The target is a tail assembly chaperone from Methylobacteriaceae: MVAKKTEAGEKPAERAPVPALDLSAFDLQAEAERGATMPVLNPKTGAPTGATISVYGQDARGYRVTARRIADEIAANFDREPTDPDDALLLGRAREAAAAITGWDGIAVDGELVDCTTENAVEALRRYPWLADQVLTFIRSRGNFSAA

The starting design was a 93-residue minibinder: SKLEEDRQRVIDLAAQLAVDIEMAGNSTKIDAKIIVKLFSIVKKVKHDGLTDEVFEQAEDNIDFAAENADPVFADDVEELRRAVRRHFRRANS

Folding the sequences together gives this model.
């Protein structure tokens, strides 16, 4: 007959009167792994161009895997690395952005559509730093990956 | 050979550290200087070997990295320093 007191002790677990932090709401790596598609904006007007770039978020494992692959390629071809720090900075930003890219649609250079490969992405983002800036800004905002 | 293993380890560590700094997402002008100095180690060790001059330049570049890189890389910088010194000792033994 004392089971009621024991049960009463467990009844106060009525859904945590103090708000609980549910950590599963913030699985940032899983959100980054799902990725997102960013619109490419006109750098002069801010209007959407119709082109899109699909990306991982910065917390994604796929981003780290691509970065490791870039490291292996650089080690294999180190003679091509720039000696000027300003060139190295532009290339580094291009590589950082390209490591996040999983695909794109509607990207052309000199009137020709360009296939989305890591090599092509690095070259395009190096030549057109404004695009690398859009990609980096997008992947660094976790809010871009939290909404379905 | 052990000499060639040491040489290759220096090259691998310097290249990997340069890329890790590049990919960390804080692409600053100081980071770019570190990266160029690390790749200078790679190029010179690969092409010239670890001569006295290359060793002194590598030590200077590693000191620059140790002073200026994000502290998260401190262990990697010291691993590179140890590899450079091990290679130099073995090349001159």
């Amino acid at each position: 007959m004392v089971a009621k007191k024991t049960e009463a002790g467990e009844k106060p677990a009525e859904r945590a009167p103090v708000p609980a932090l549910d950590l599963s709401a913030f699985d940032l790596q899983a959100e980054a792994e799902r990725g997102a598609t960013m619109p490419v904006l006109n750098p002069k007007t801010g209007a959407p161009t119709g082109a899109t770039i699909s990306v991982y978020g910065q917390d994604a494992r796929g981003y780290r895997v691509t970065a490791r692959r870039i490291a292996d390629e650089i080690a294999a071809n180190f003679d091509r690395e720039p000696t000027d720090p300003d060139d190295a900075l532009l290339l580094g930003r291009a590589r950082e952005a390209a490591a996040a890219i999983t695909g794109w649609d509607g990207i052309a250079v000199d009137g020709e559509l360009v296939d989305c490969t890591t090599e092509n992405a690095v070259e395009a983002l190096r030549r057109y730093p404004w695009l690398a800036d859009q990609v980096l800004t997008f992947i660094r905002s976790r809010g871009n990956f939290s909404a379905a | 050979s052990k000499l060639e293993e040491d040489r290759q380890r220096v090259i691998d560590l310097a290249a990997q550290l340069a890329v890790d700094i590049e990919m960390a997402g804080n692409s600053t002008k100081i980071d770019a200087k570190i990266i160029v100095k690390l790749f200078s180690i790679v190029k010179k060790v690969k092409h010239d070997g670890l001569t006295d001059e290359v060793f002194e330049q590598a030590e200077d570049n590693i000191d620059f990295a140790a002073e200026n890189a994000d502290p998260v890389f401190a262990d990697d910088v010291e691993e590179l320093r140890r590899a450079v010194r091990r290679h130099f000792r073995r090349a001159n033994s």

The site ran mainly from target Ala67 to Glu96, two helical stretches joined by a loop, with Arg140 nearby. Binder helix 1 lay against the target's Ala67, Ala71, Ile74 and Ala75 and reached across to Gly92 and Arg95. Binder helix 2 covered target Phe78, Asp79, the loop, Pro85 and Leu89. All structures and effects on binding described here were computed, with no experiment behind them.

The first variant was E22K. Binder Glu22, in helix 1, rested against target Gly92 and formed a salt bridge with Arg95. Against the starting design, predicted binding was far weaker. The variant could not be placed reliably on the target, so there were no new contacts to inspect. The likely problem was that the charge reversal turned an attraction to Arg95 into a repulsion. The start remained the parent, the design on which the next variant was built.

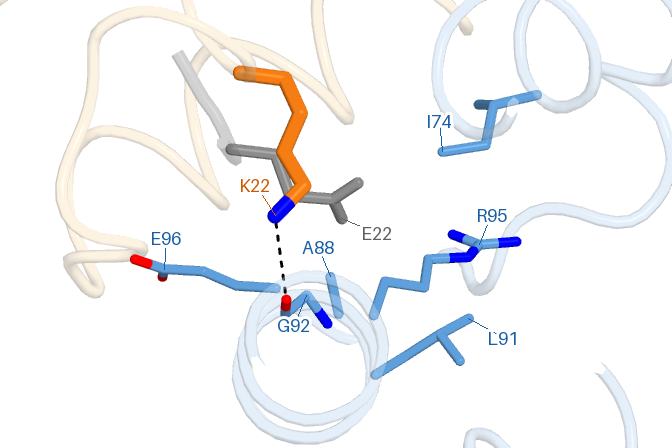
E22K, with the old side chain in gray, the new one in orange and target residues, including Gly92, Arg95 and Glu96, in blue. Throughout, dashed lines are the polar contacts of just the one model drawn; the text follows the consensus of the predictions, so the two can differ.

F39H changed a helix 2 phenylalanine that lay against target Ile74 and Glu81. Relative to the parent, it left the modelled association about the same and was not kept. The histidine touched Phe78 and Glu81, and contacts shifted elsewhere, with binder Asn26 taking over from Gly25 in hydrogen bonding to target Arg140. A smaller, more polar ring apparently served about as well on this partly hydrophobic, partly charged surface.

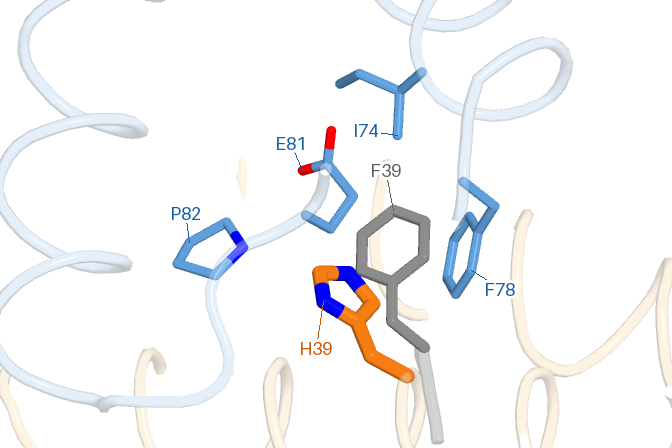
F39H beside target Ile74, Phe78 and Glu81.

V19I+A32G altered both contacting helices. Binder Val19 sat against target Ala71 and Ile74, and binder Ala32 against Pro85 and Leu89. The pair was predicted to make a tighter binder and became the parent. Ile19 kept the valine's partners and also reached Ala75, while Gly32 only grazed Pro85, Ala88 and Leu89. Better filling of the hydrophobic surface by isoleucine's extra carbon is a plausible reason, but neither substitution was tested alone.

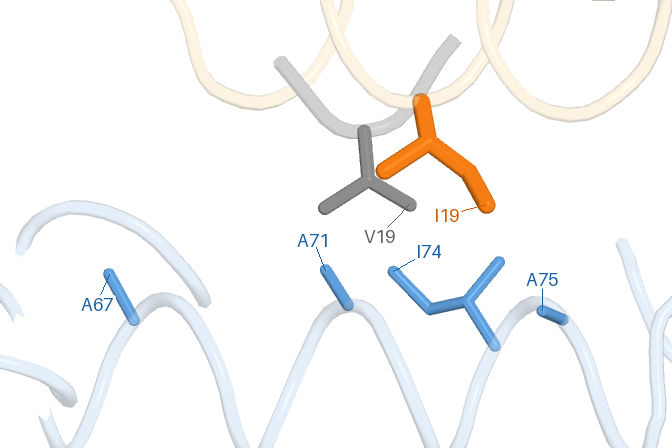
V19I with target Ala67, Ala71, Ile74 and Ala75.

I19F+K43G replaced that isoleucine along with helix 2 Lys43, which leaned on target Phe78 and Asp79 and hydrogen bonded to the Glu81 backbone. Versus the parent, computed binding was far weaker, and the pair was dropped. No dependable bound arrangement emerged. The phenyl ring may have been too bulky to fit against the target helix, while glycine removed the lysine side chain and could have destabilized helix 2. Either or both could have been responsible.

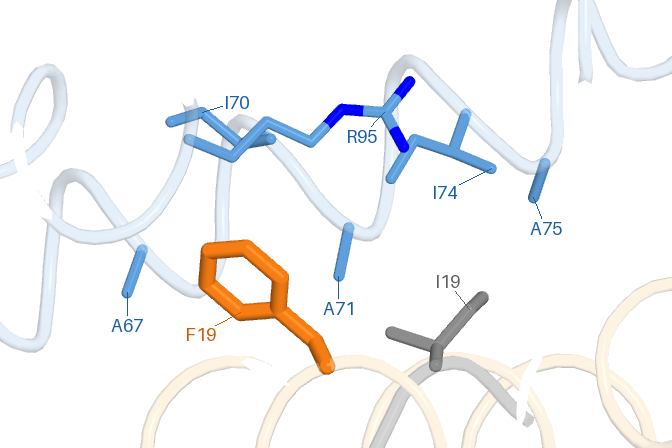
I19F facing target Ala71, Ile74, Ala75 and their neighbours.

K29V+K33L exchanged two helix 2 lysines for hydrophobic residues. Binder Lys29 only brushed target Asp86 and Leu89, and Lys33 rested on Pro85. The change greatly weakened the predicted association, so the parent stood. With the binder's position left uncertain, contacts could not explain the loss. One possibility is that positive charge suited this acidic stretch of the target; another is that valine, a poor helix former, disturbed helix 2.

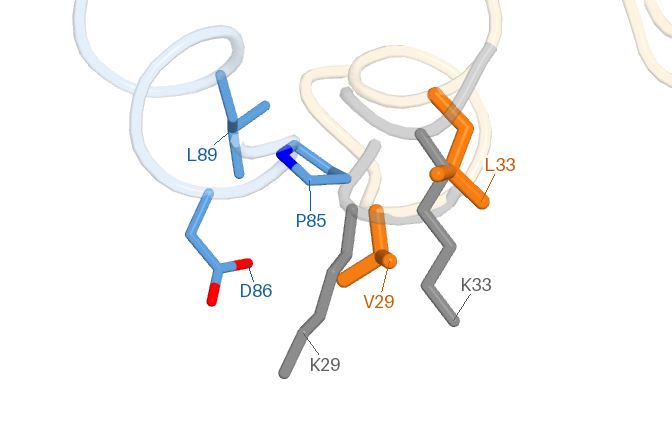
K29V+K33L near target Pro85, Asp86 and Leu89.

S27Y was in the loop between the binder's first two helices, where Ser27 made only glancing contact with target Leu89. It was expected to give a looser binder than the parent and was set aside. Tyr27 did lie against Leu89 and Gly92, so the contacts alone did not account for the result. Perhaps accommodating a rigid ring and its hydroxyl cost more than the added packing returned.

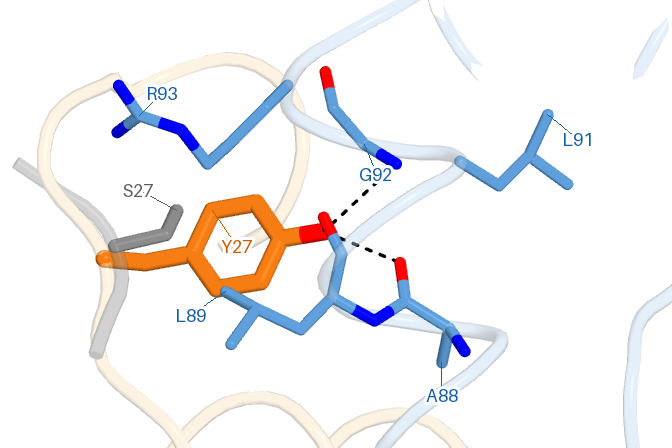
S27Y alongside target Leu89, Gly92 and Arg93.

I19W returned to the helix 1 isoleucine that touched target Ala71, Ile74 and Ala75. Compared with the parent, predicted binding was far weaker, and Ile19 stayed. There was no trustworthy model of the complex. Because this was a single substitution, it supported the idea of a size limit: alanines let helices approach closely, probably leaving room for a branched aliphatic side chain but too little for an indole.

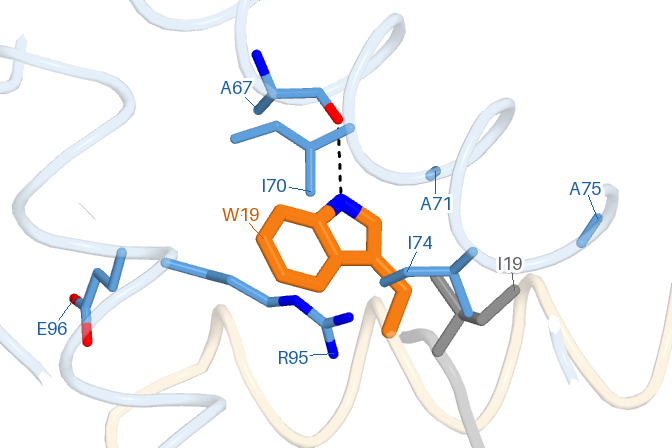
I19W among target Ala67, Ala71, Ile74, Ala75 and Arg95.

S27L put leucine in place of the loop serine at the edge of target Leu89. Relative to the parent, it greatly strengthened the modelled association and was carried forward. Leu27 settled onto target Gly92, whose lack of a side chain leaves the helix surface exposed. Binder Asn26 gained a backbone hydrogen bond to target Glu96 and a hydrogen bond to Arg140, and binder Lys29 now pressed against Leu89, although Met23 lost contact with target Arg95. Since tyrosine had also reached Gly92, the benefit probably came from leucine's shape fitting there while letting the surrounding loop seat well.

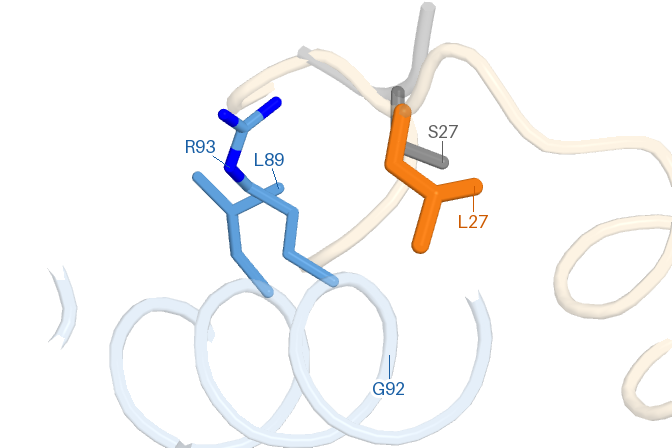
S27L with target Leu89, Gly92 and Arg93.

R9K+N26D combined a change at helix 1 Arg9, which had no persistent target contact, with one at Asn26, the loop residue now bonded to target Glu96 and Arg140. The variant was predicted to be neither tighter nor looser and was not adopted. Lys9 also lacked a regular partner. Asp26 kept the backbone hydrogen bond and formed a salt bridge with Arg140, but it brought a negative charge close to Glu96, so attraction and repulsion may have cancelled.

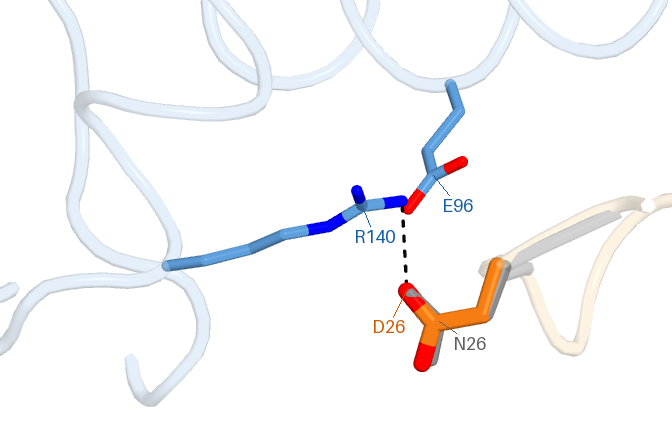
N26D with target Glu96 and Arg140.

V42A trimmed a helix 2 valine that touched target Phe78. Against the parent, computed binding was stronger, and this variant became the new parent. Ala42 still contacted the ring, binder Ile11 now reached it too, and binder Lys46 gained a salt bridge with target Asp79. The smaller side chain probably let Phe78 nestle between the binder's helices, and alanine's preference for helices may have helped as well.

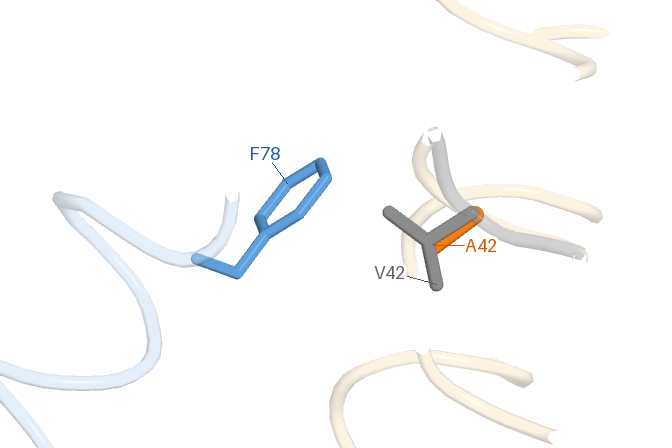
V42A next to target Phe78.

E22M+K29M removed two charges from the binder. Glu22 touched target Gly92 and paired with Arg95, though it also sat near the like-charged Glu81, and Lys29 lay on target Leu89. Together the substitutions did not appreciably alter the predicted association, and the parent was retained. Met22 lay against Gly92 and Arg95, and Met29 against Pro85, Asp86 and Leu89. Added packing and relief from Glu81 may have offset the lost salt bridge. That would suggest E22K suffered at least partly from the positive charge it introduced.

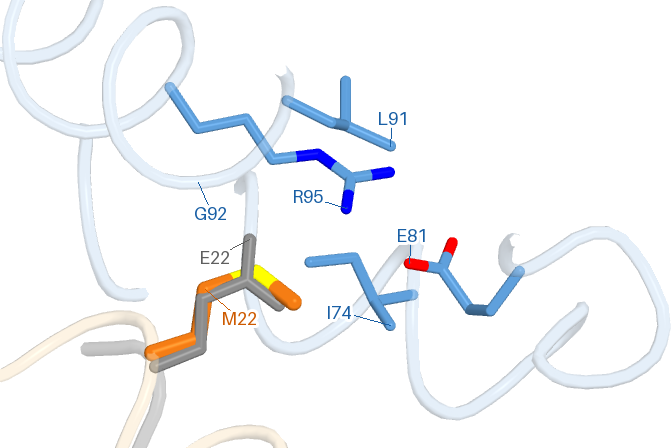
E22M surrounded by target Glu81, Gly92 and Arg95.

K43R changed the helix 2 lysine that contacted target Phe78, Asp79 and the Glu81 backbone. It was expected to bind about as tightly as the parent, so lysine stayed. Arg43 preserved the packing and hydrogen bonded to the backbones of Phe78, Asp79 and Glu81. The extra bonds brought no evident gain, possibly because such groups can be satisfied just as well by water.

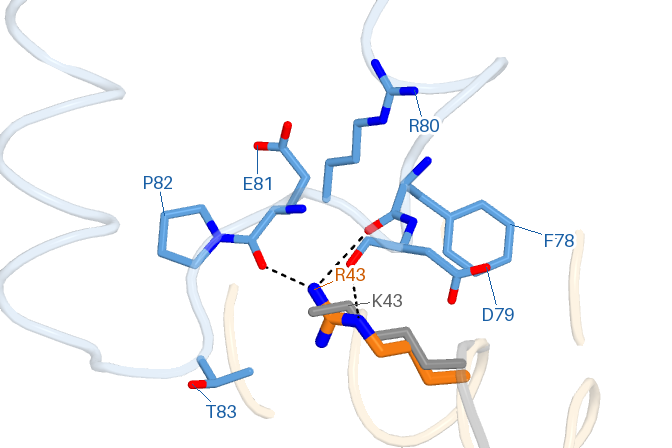
K43R along target Phe78, Asp79 and Glu81.

L27M+F39T replaced the binder's loop leucine on target Gly92 and its helix 2 phenylalanine, which by now touched target Ile74, Phe78 and Glu81. Versus the parent, modelled binding was weaker, and neither substitution was kept. Met27 reached Leu89 as well as Gly92, but Thr39 held only Phe78, and binder Ile11 and Lys46 both lost contact with that ring. Thinner packing around Phe78 is a reasonable explanation, although methionine's share could not be separated from threonine's.

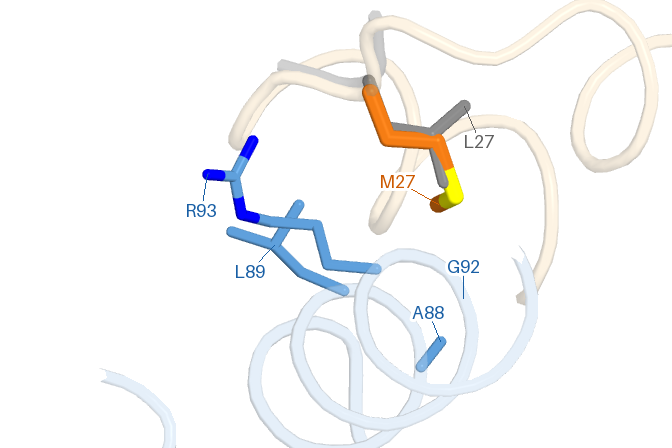
L27M against target Ala88, Leu89, Gly92 and Arg93.

A15K placed a long, charged side chain in helix 1, where the parent's Ala15 touched target Phe78. It made no real difference to the computed association and was not carried forward. Lys15 maintained that contact and added a hydrogen bond to the target's Ala75 backbone. The position evidently had room, but the cost of ordering a flexible lysine may have used up any benefit.

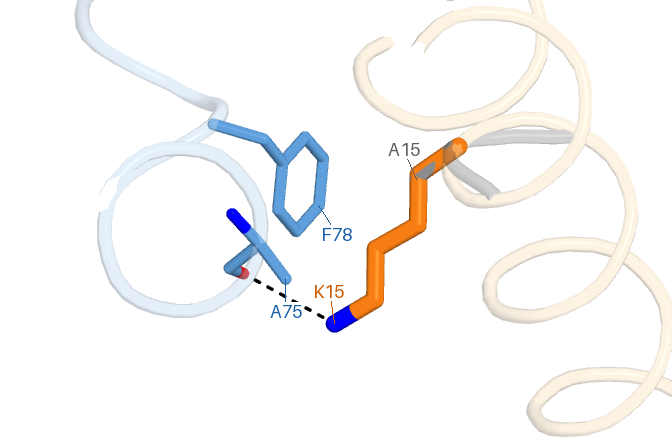
A15K near target Ala75 and Phe78.

K46N shortened the helix 2 lysine that lay on target Phe78 and formed a salt bridge with Asp79. The prediction was for neither a tighter nor a looser binder, leaving the parent in place. Asn46 still touched Phe78 but gave up the salt bridge. That ion pair therefore seemed to contribute little, and was probably not the main reason V42A had helped.

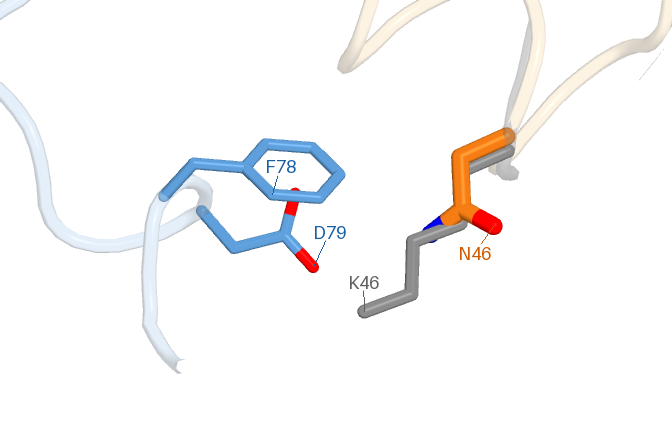
K46N beside target Phe78 and Asp79.

N26G+G32A removed the binder loop side chain that hydrogen bonded to target Arg140 and restored alanine where Gly32 skimmed target Pro85, Ala88 and Leu89. Predicted binding was equivalent to the parent's, and the pair was not kept. Gly26 retained the backbone hydrogen bond to target Glu96, while Ala32 made fuller contact with the residues glycine had skimmed. Both changes could have been neutral, which would point to Ile19 as the source of the V19I+A32G gain, but a loss and a gain could also have cancelled.

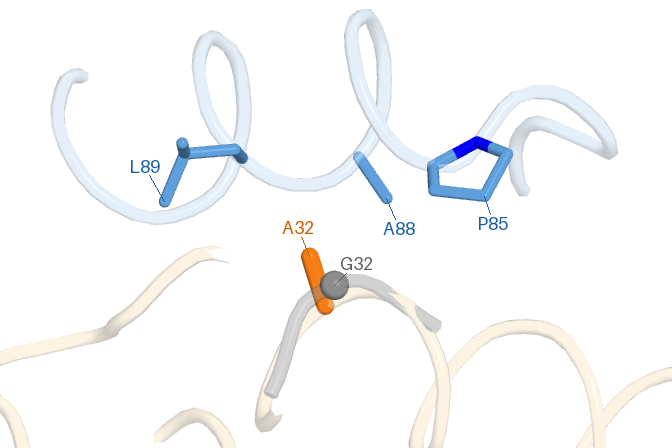
G32A facing target Pro85, Ala88 and Leu89.

The best design overall was V19I+S27L+A32G+V42A, with a confidently modelled interface and far stronger predicted binding than the start: SKLEEDRQRVIDLAAQLAIDIEMAGNLTKIDGKIIVKLFSIAKKVKHDGLTDEVFEQAEDNIDFAAENADPVFADDVEELRRAVRRHFRRANS

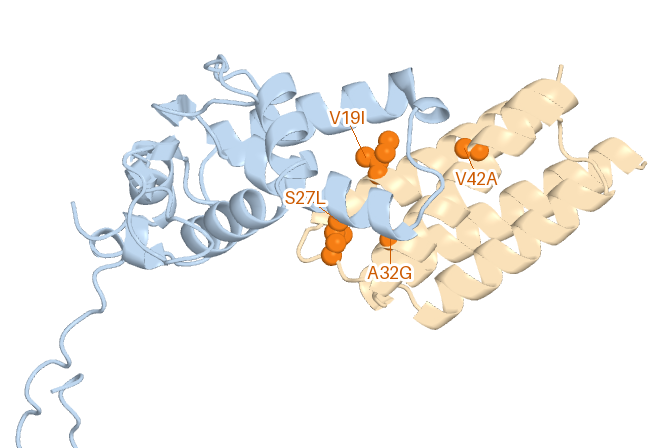
The whole final complex, with the target in pale blue, the binder in pale orange and side chains that differ from the start as orange spheres.

For this target, the predictions favored hydrophobic side chains sized to the surface they faced. The clearest cases were leucine at binder position 27, over target Gly92, and alanine at 42, against target Phe78. Isoleucine at 19 suited the target's Ala71, Ile74 and Ala75 patch, though its gain was seen only alongside A32G. A ring at 39, either phenylalanine or histidine, was compatible with the surface around Phe78. The polar positions were more forgiving: binder 43 accepted lysine or arginine, 46 accepted lysine or asparagine, and extra hydrogen bonds or salt bridges at 15, 26 and 43 brought no clear benefit.

The predictions argued against lysine at binder position 22, next to target Arg95, and against large aromatics at 19 and 27. With less certainty, because these changes came in pairs, they also favored keeping a long side chain at 43, avoiding a small one at 39, and not replacing Lys29 and Lys33 together with hydrophobic residues.